Substitutions in a nanobody designed against GpW

The target is the GpW protein from Alphaproteobacteria.

Target sequence: MPTETEKKQARLDQAEQALHDLLTGEQVVRVEYDGDMQEYTRTTEHRLRAYIQELKIDLGLVVKKARSRRVLF

Starting nanobody (VHH) sequence: QVQLVESGGGLVQAGGSLRLSCAASGFTFSTYLSAWYRQAPGKEREWVAAISSSGRYPRYADSVKGRFTISRDNAKNTVYLQMNSLKPEDTAVYYCNVLDVGESGGLEEYWGQGTQVTVSA

The two are predicted to dock like this:
């Protein structure tokens, strides 16, 4: 049975493939997660990129920027 | 600074094999989608193969399916293209390509300098 990490990794793989397909000429791509299908086009590519970033953060592959300590109001 | 360095090109007889490597450096992340493209003289650059950041989902252009294998070693930040049963039509400069969704959510694309593959009849 796949773990939650393995499911998230598979979603990241699918999303990366979809992004590459859009950039190489596909007009519409579909990504499945949690039983839902999401469509992306060249005009909504930024939403796919945001989804990829969220997956990378959830998987611990990137570190969220820390807040500046110089903000004291 | 991100750098991609291809290697492994050369001259080979038809039916032979070559293994290309693309070493990546300068990333702040351990993951990126990678691809190989090629450009023959007088032709447009064409996609050859791609692989997801995990290495689990290779994809190939129809012209190379069954002959080429893309793989990656994420511990070494290196992507490979094993090219078997080479044909003269495979003669081209082969380019490594990386797509990374950066820390800010922006798309970053990088290219190597290319490596020449020449297949003689």
């Amino acid at each position: 049975m796949p773990t939650e990490t393995e499911k998230k990794q598979a979603r990241l793989d699918q999303a990366e493939q979809a992004l590459h397909d859009l950039l190489t000429g596909e007009q519409v791509v579909r990504v499945e997660y949690d039983g839902d299908m999401q469509e992306y086009t060249r005009t909504t590519e930024h939403r796919l990129r945001a989804y990829i970033q969220e997956l990378k953060i959830d998987l611990g592959l990137v570190v969220k920027k820390a807040r500046s300590r110089r903000v004291l109001f | 600074q991100v750098q991609l360095v291809e290697s492994g090109g050369g001259l080979v007889q038809a039916g032979g094999s070559l293994r290309l490597s693309c070493a990546a450096s300068g990333f702040t992340f351990s993951t990126y989608l990678s691809a190989w493209y090629r450009q023959a003289p007088g032709k447009e650059r064409e996609w050859v193969a791609a692989i997801s950041s995990s290495g689990r989902y290779p994809r190939y252009a129809d012209s190379v399916k069954g002959r080429f294998t893309i793989s990656r070693d994420n511990a070494k930040n290196t992507v490979y293209l094993q090219m078997n049963s080479l044909k003269p039509e495979d003669t081209a400069v082969y380019y490594c390509n990386v797509l990374d969704v950066g820390e800010s959510g922006g798309l970053e694309e990088y290219w190597g300098q290319g490596t020449q593959v020449t297949v003689s009849a």

Every structure and outcome here is a computed prediction, not a laboratory measurement.

In trial 1, the predicted change in binding for Ser53Asn, in CDR2, was a decrease. Ser53 had hydrogen-bonded to target Glu16 through both backbone and side chain, whereas the asparagine variant could not be placed reliably on the target. A short hydroxyl side chain probably suits this close approach to the carboxylate better than a longer amide. The starting design remained the running best.

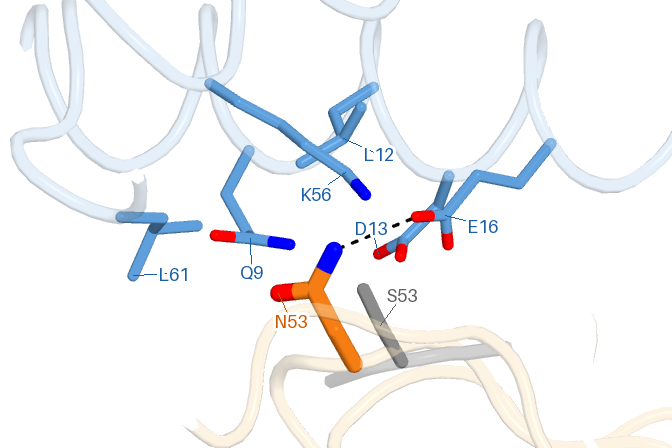
Ser53Asn near target Gln9, Leu12, Asp13, Glu16, Lys56 and Leu61, with the old side chain gray, the new one orange and target residues blue. Each close-up shows one of several predicted models, with close polar atoms joined by dashes; only those that persist from model to model count as bonds in the text.

Trial 2 paired Ser30Trp in CDR1 with Glu103Gln in CDR3, and the computed outcome was no real change in binding. Ser30 had grazed target Leu61, and tryptophan found no lasting partner. Gln103 kept the backbone hydrogen bond to target Gln53 and added contact with target Val62, while binder Thr31 gained contact with target Lys56. These additions brought no clear benefit, and neither substitution was kept.

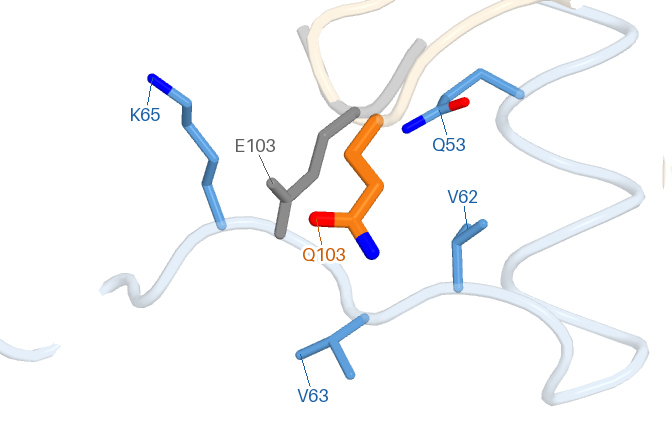
Glu103Gln with target Gln53, Val62, Val63 and Lys65.

With Leu33Ile in CDR1 and Ser52Thr in CDR2, predicted affinity improved in trial 3. Leu33 had rested against target Glu16 and His20; isoleucine kept only Glu16, while binder Ala50 picked up His20. Thr52 preserved the hydrogen bond and packing with target Asp13 and also reached Glu16, although binder Ser54 lost contact with target Gln9. Threonine's extra methyl may fill space without sacrificing the hydroxyl, but neither substitution was tested alone. Both were carried forward.

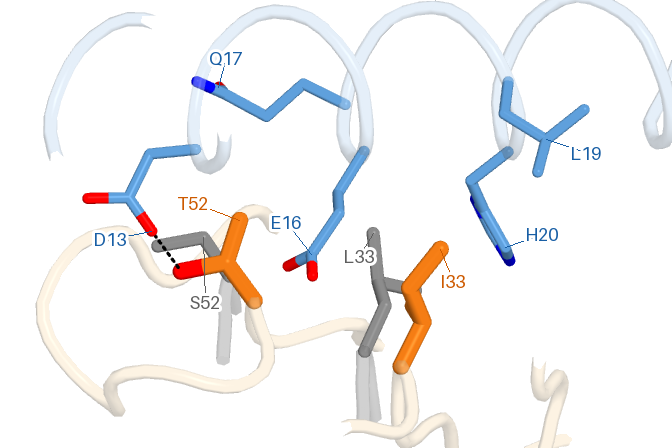
Ser52Thr and Leu33Ile with target Asp13, Glu16, Gln17, Leu19 and His20.

In trial 4, Tyr57Lys in CDR2 was predicted to enhance affinity compared with the running best. Tyrosine had lain against target Asp13. Lysine kept that contact and added a hydrogen bond to target Gln17, and binder framework Trp47 gained contact with target Thr24. A flexible, positively charged donor plausibly suits this acidic helix face, although no salt bridge from Lys57 appeared. The substitution joined the running best.

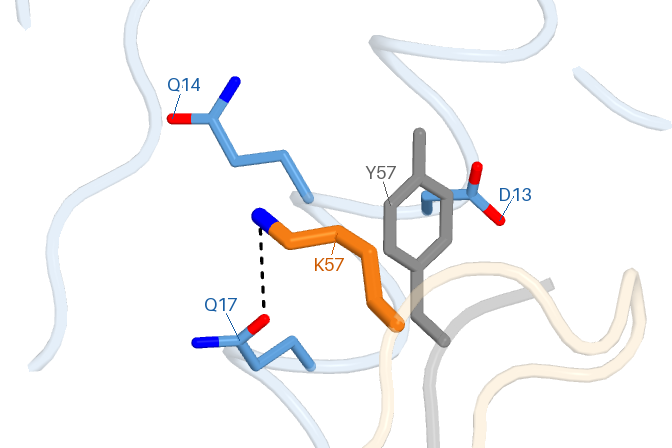
Tyr57Lys with target Asp13, Gln14 and Gln17.

In trial 5, Leu99Trp within CDR3 strongly disfavored predicted binding. Leucine had only brushed target Leu23, while tryptophan pressed against target Leu19, His20 and Leu23. Binder Ile33 lost the contact with target His20 that it had regained in the running best. The large ring may have crowded its neighbors, a reminder that more contact need not mean a better fit. Leu99 stayed.

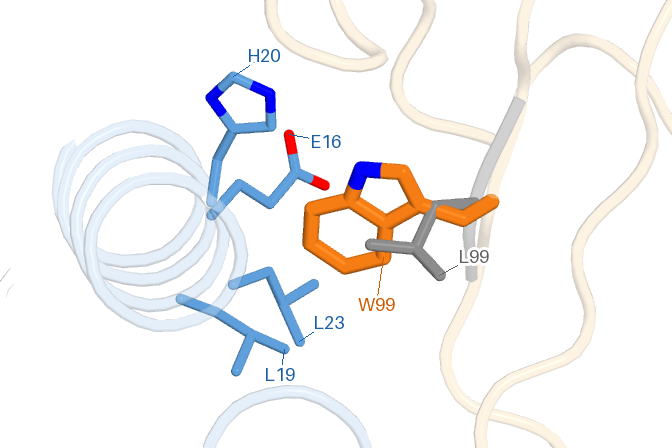
Leu99Trp with target Glu16, Leu19, His20 and Leu23.

Trial 6 tested Glu103Pro in CDR3, and its modelled effect on binding was unfavorable. Glutamate by then lay against target Lys65, in a loop, and proline did the same, so the contacts did not explain the result. The running best was unchanged.

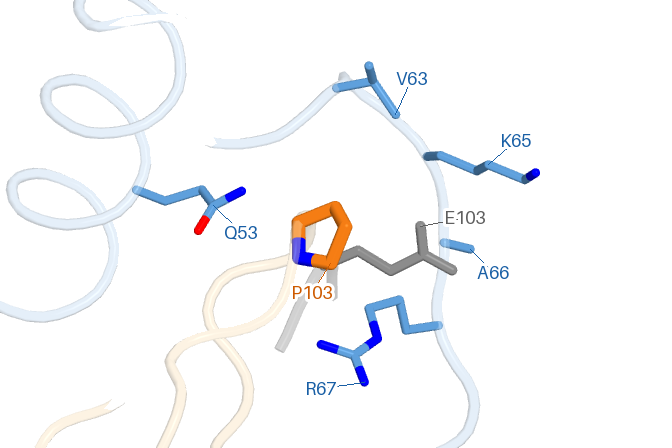
Glu103Pro with target Gln53, Val63, Lys65, Ala66 and Arg67.

For Arg59His in CDR2 with Asp100Gln in CDR3, the predicted change in trial 7 was a large decrease in binding. Arg59 had leaned on target Gln17 and formed a salt bridge with target Asp21, while Asp100 had formed one with target Lys56. The variant had no trustworthy bound arrangement. Losing the charge pairs was a likely cause, though this trial could not apportion the damage. Both substitutions were dropped.

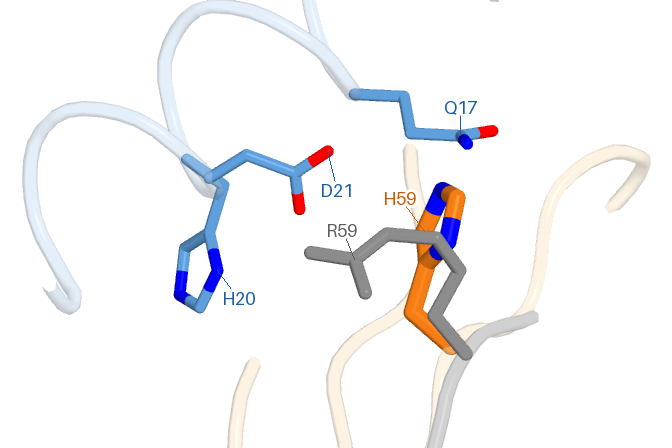
Arg59His, overlaid on the earlier design's pose, with target Gln17, His20 and Asp21.

Trial 8 combined Arg56Lys in CDR2 with Gly106Arg in CDR3, and the computed outcome was a loss of binding. Arg56 had contacted target Gln9 and formed a salt bridge with target Asp13, whereas lysine scarcely reached Asp13. Position 106 only skimmed target Arg49 before and after. Lysine may lack the necessary reach, or the new arginine may have been repelled by Arg49. Neither was kept.

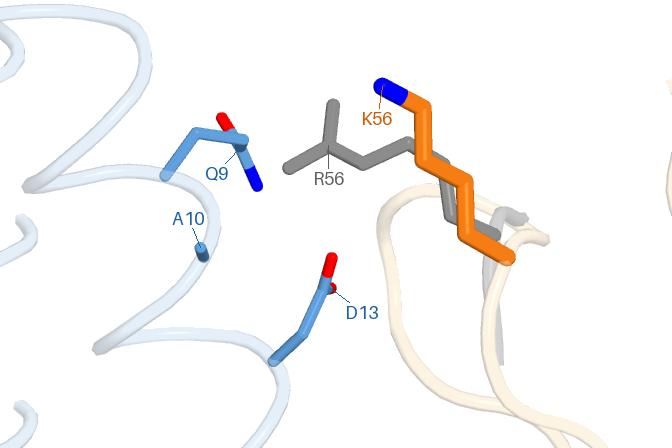
Arg56Lys with target Gln9, Ala10 and Asp13.

Trial 9 brought Thr31Met and Ala35Gly in CDR1, Arg59Thr in CDR2 and Leu107Phe in CDR3, and predicted affinity was severely compromised. Met31 retained a backbone hydrogen bond to target Lys56 and reached target Val62, while Gly35 lost a faint contact with target His20. Thr59 stayed against target Gln17 without the Asp21 salt bridge, and Phe107 gave up leucine's packing with target Leu23 and Arg49.

The binder also shifted. Its Asp100 traded the salt bridge with target Lys56 for a backbone hydrogen bond to target Arg49, its Gly105 lost a backbone bond to that arginine, and its Val101 left the arginine for target Glu16 and Leu19. No single substitution could be blamed, and all were discarded.

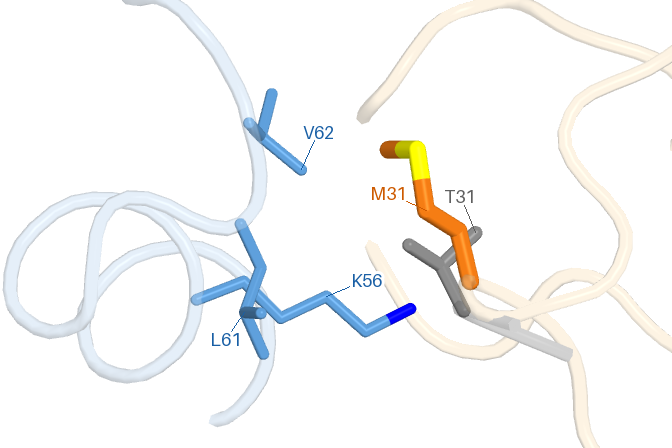
Thr31Met with target Lys56, Leu61 and Val62.

In trial 10, Ile33Val, Ser54Asp, Gly102Arg and Ser104Glu, spread across the CDRs, were predicted to reduce affinity sharply compared with the running best. Ile33 had contacted target Glu16 and His20, Ser54 had hydrogen-bonded to target Asp13, and Gly102 had made a backbone bond to target Gln53. Ser104 had no stable partner. No convincing complex emerged for the variant. Repulsion between the new Asp54 and target Asp13 was one possible cause among several, and the set was dropped.

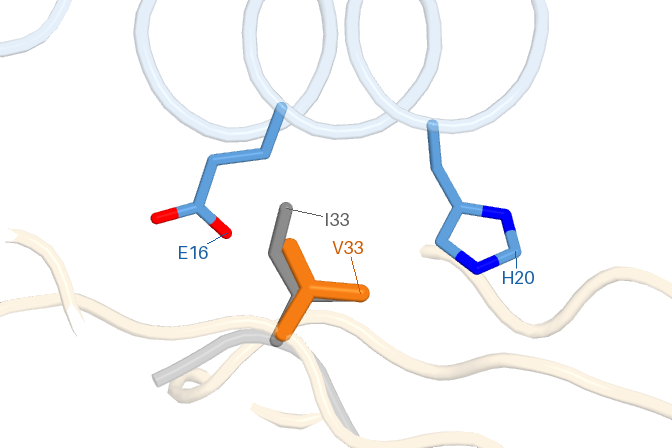
Ile33Val, overlaid on the earlier design's pose, with target Glu16 and His20.

In trial 11, Thr31Ile within CDR1 and Ser54Thr within CDR2 strongly disfavored modelled binding. Ile31 kept the backbone hydrogen bond to target Lys56, and Thr54 kept the hydrogen bond to target Asp13 while adding contact with target Gln9. Nothing in these contacts accounted for so large a drop. Thr31 and Ser54 stayed.

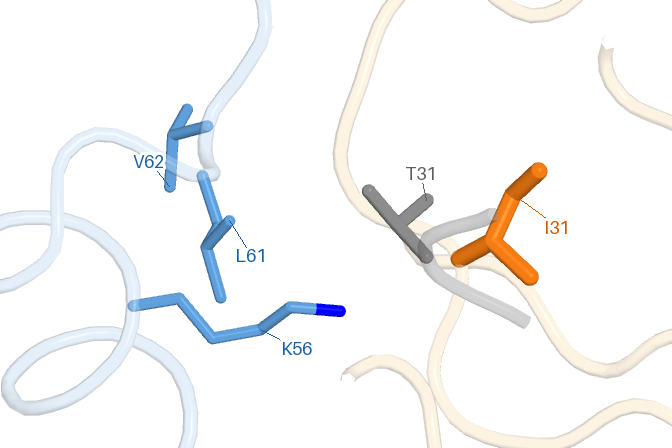
Thr31Ile with target Lys56, Leu61 and Val62.

Trial 12 tested Ile33Lys in CDR1 with Lys57Arg in CDR2, and the predicted effect on binding was unfavorable. Lys33 added a hydrogen bond to target His20 but lost isoleucine's contact with target Glu16. Arg57 kept lysine's interactions with target Asp13 and Gln17 and added packing against the latter, while binder Trp47 lost target Thr24. The lost packing may have outweighed the gains, and neither substitution was retained.

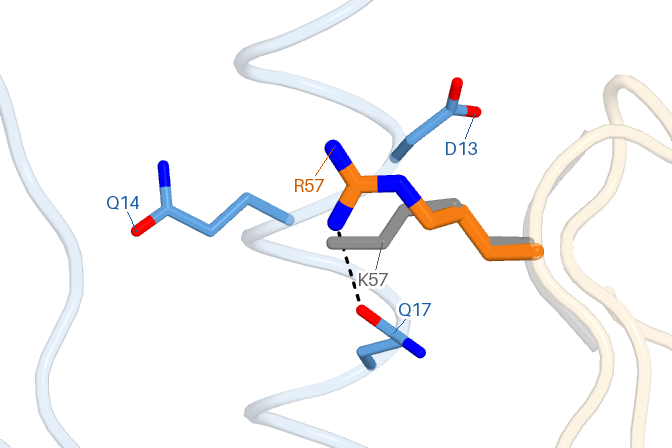
Lys57Arg with target Asp13, Gln14 and Gln17.

For Asp100Gln alone, in trial 13, the computed change in binding was a large decrease. Neutral glutamine cannot reproduce this CDR3 aspartate's salt bridge with target Lys56, and the variant could not be positioned with confidence. This substitution could therefore have been enough to cause the result of trial 7. Asp100 stayed.

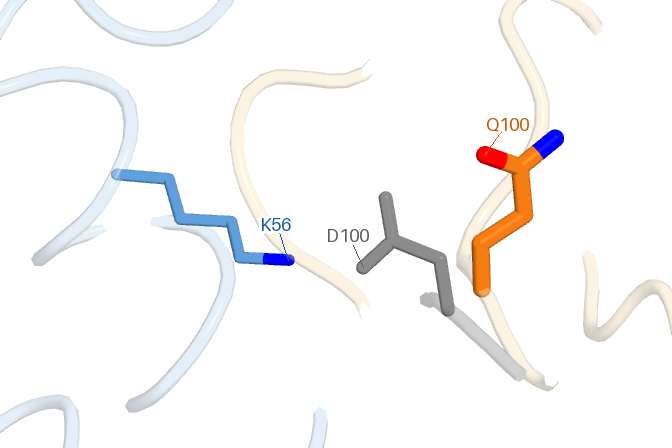
Asp100Gln, overlaid on the earlier design's pose, with target Lys56.

In trial 14, the predicted outcome of Ser53Gly in CDR2 was a large loss of binding. Glycine removed the hydroxyl that had hydrogen-bonded to target Glu16, and no reliable bound structure resulted. Together with the asparagine variant, this suggested that the site needs both serine's small size and its hydroxyl. Ser53 was retained.

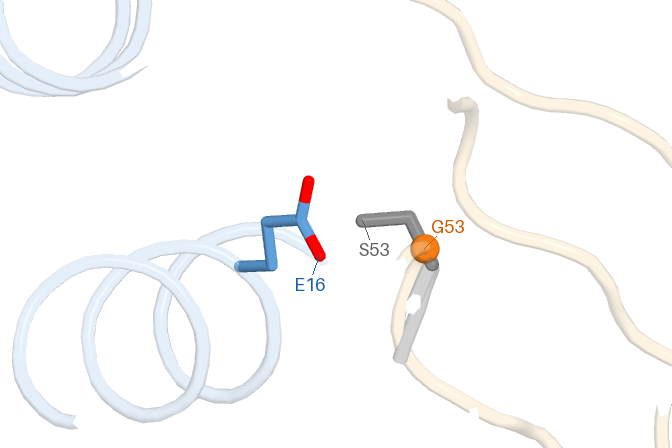
Ser53Gly, overlaid on the earlier design's pose, with target Glu16.

With Asp100Trp in CDR3, predicted affinity was heavily compromised in trial 15. The salt bridge with target Lys56 gave way to a glancing contact. Binder Val101 gained a backbone hydrogen bond to that lysine, while binder Ile33 lost target His20. Since both an amide and an aromatic ring fared badly here, the negative charge probably mattered. The substitution was discarded.

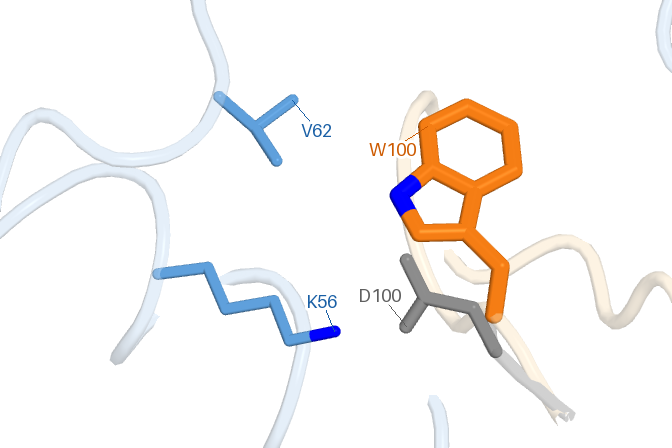
Asp100Trp with target Lys56 and Val62.

In trial 16, Leu107Ile in CDR3 was predicted to roughly preserve the affinity of the running best. Isoleucine stayed against target Arg49 but lost target Leu23, while binder Val101 gained contact with target Gln53. The similar aliphatic side chain seemed tolerated, perhaps because these changes offset each other, but it was not carried forward.

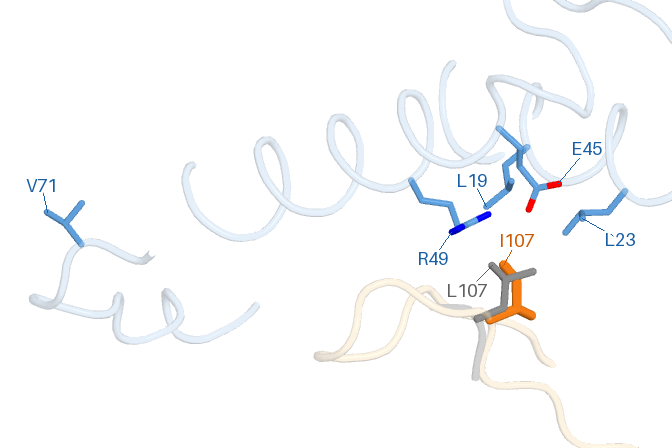
Leu107Ile with target Leu19, Leu23, Glu45, Arg49 and Val71.

In trial 17, Arg59His within CDR2, together with Glu103Pro, Glu109Arg and Tyr110Phe within CDR3, favored predicted binding. His59 remained against target Gln17 and replaced the salt bridge to target Asp21 with a hydrogen bond. Pro103 made a backbone hydrogen bond to target Lys65, where glutamate had simply rested. Arg109 lightly touched target Leu23, whereas Glu109 had no lasting contact, and position 110 had none with either ring. Binder framework Tyr37 regained the starting design's hydrogen bond to target His20, as binder Ile33 lost contact with that histidine.

Glu103Pro had lowered predicted binding on its own, so either its effect depended on context or the other substitutions outweighed it. None could be credited individually, and all were carried forward.

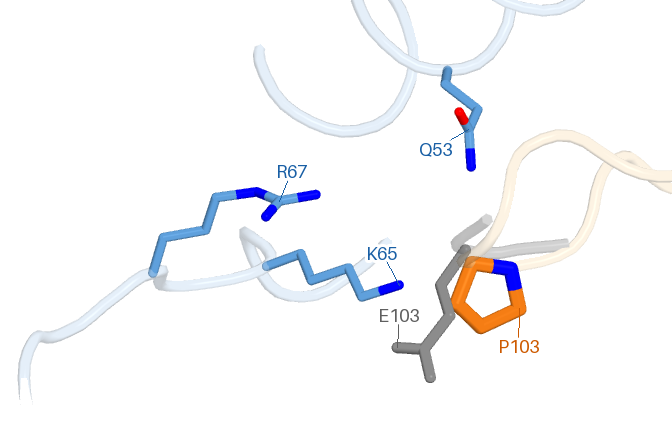
Glu103Pro with target Gln53, Lys65 and Arg67.

That design was the overall best, carrying Leu33Ile, Ser52Thr, Tyr57Lys, Arg59His, Glu103Pro, Glu109Arg and Tyr110Phe. Its predicted binding was far better than that of the starting design, with moderate confidence in the modelled interface.

Final sequence: QVQLVESGGGLVQAGGSLRLSCAASGFTFSTYISAWYRQAPGKEREWVAAITSSGRKPHYADSVKGRFTISRDNAKNTVYLQMNSLKPEDTAVYYCNVLDVGPSGGLERFWGQGTQVTVSA

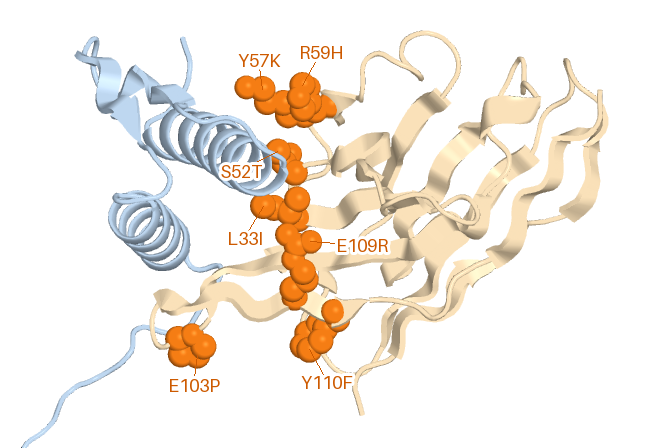
The whole final complex, with the target pale blue, the binder pale orange and side chains that differ from the start as orange spheres.

Against this target, the predictions favor a CDR2 rich in hydrogen bond donors facing the helix that bears target Asp13, Glu16, Gln17 and Asp21. In the binder, that means small hydroxyl residues at Thr52, Ser53 and Ser54, long basic ones at Arg56 and Lys57, and histidine or arginine at position 59. Binder Ile33 lies against target Glu16, while binder Tyr37, Trp47 and Ala50 surround target His20.

In CDR3, they favor Asp100 paired with target Lys56, and moderately sized aliphatic side chains at binder positions 99, 101 and 107 against target Leu23, Arg49 and Ile52. Backbone hydrogen bonds from binder Gly102, Pro103 and Gly105, and from Thr31 in CDR1, complete the interface. The clearest things to avoid, each tested alone, are replacing Ser53, removing the charge at Asp100 and putting a bulky ring at position 99. Overall, the predictions reward preserving well-matched polar contacts more than simply adding bulk.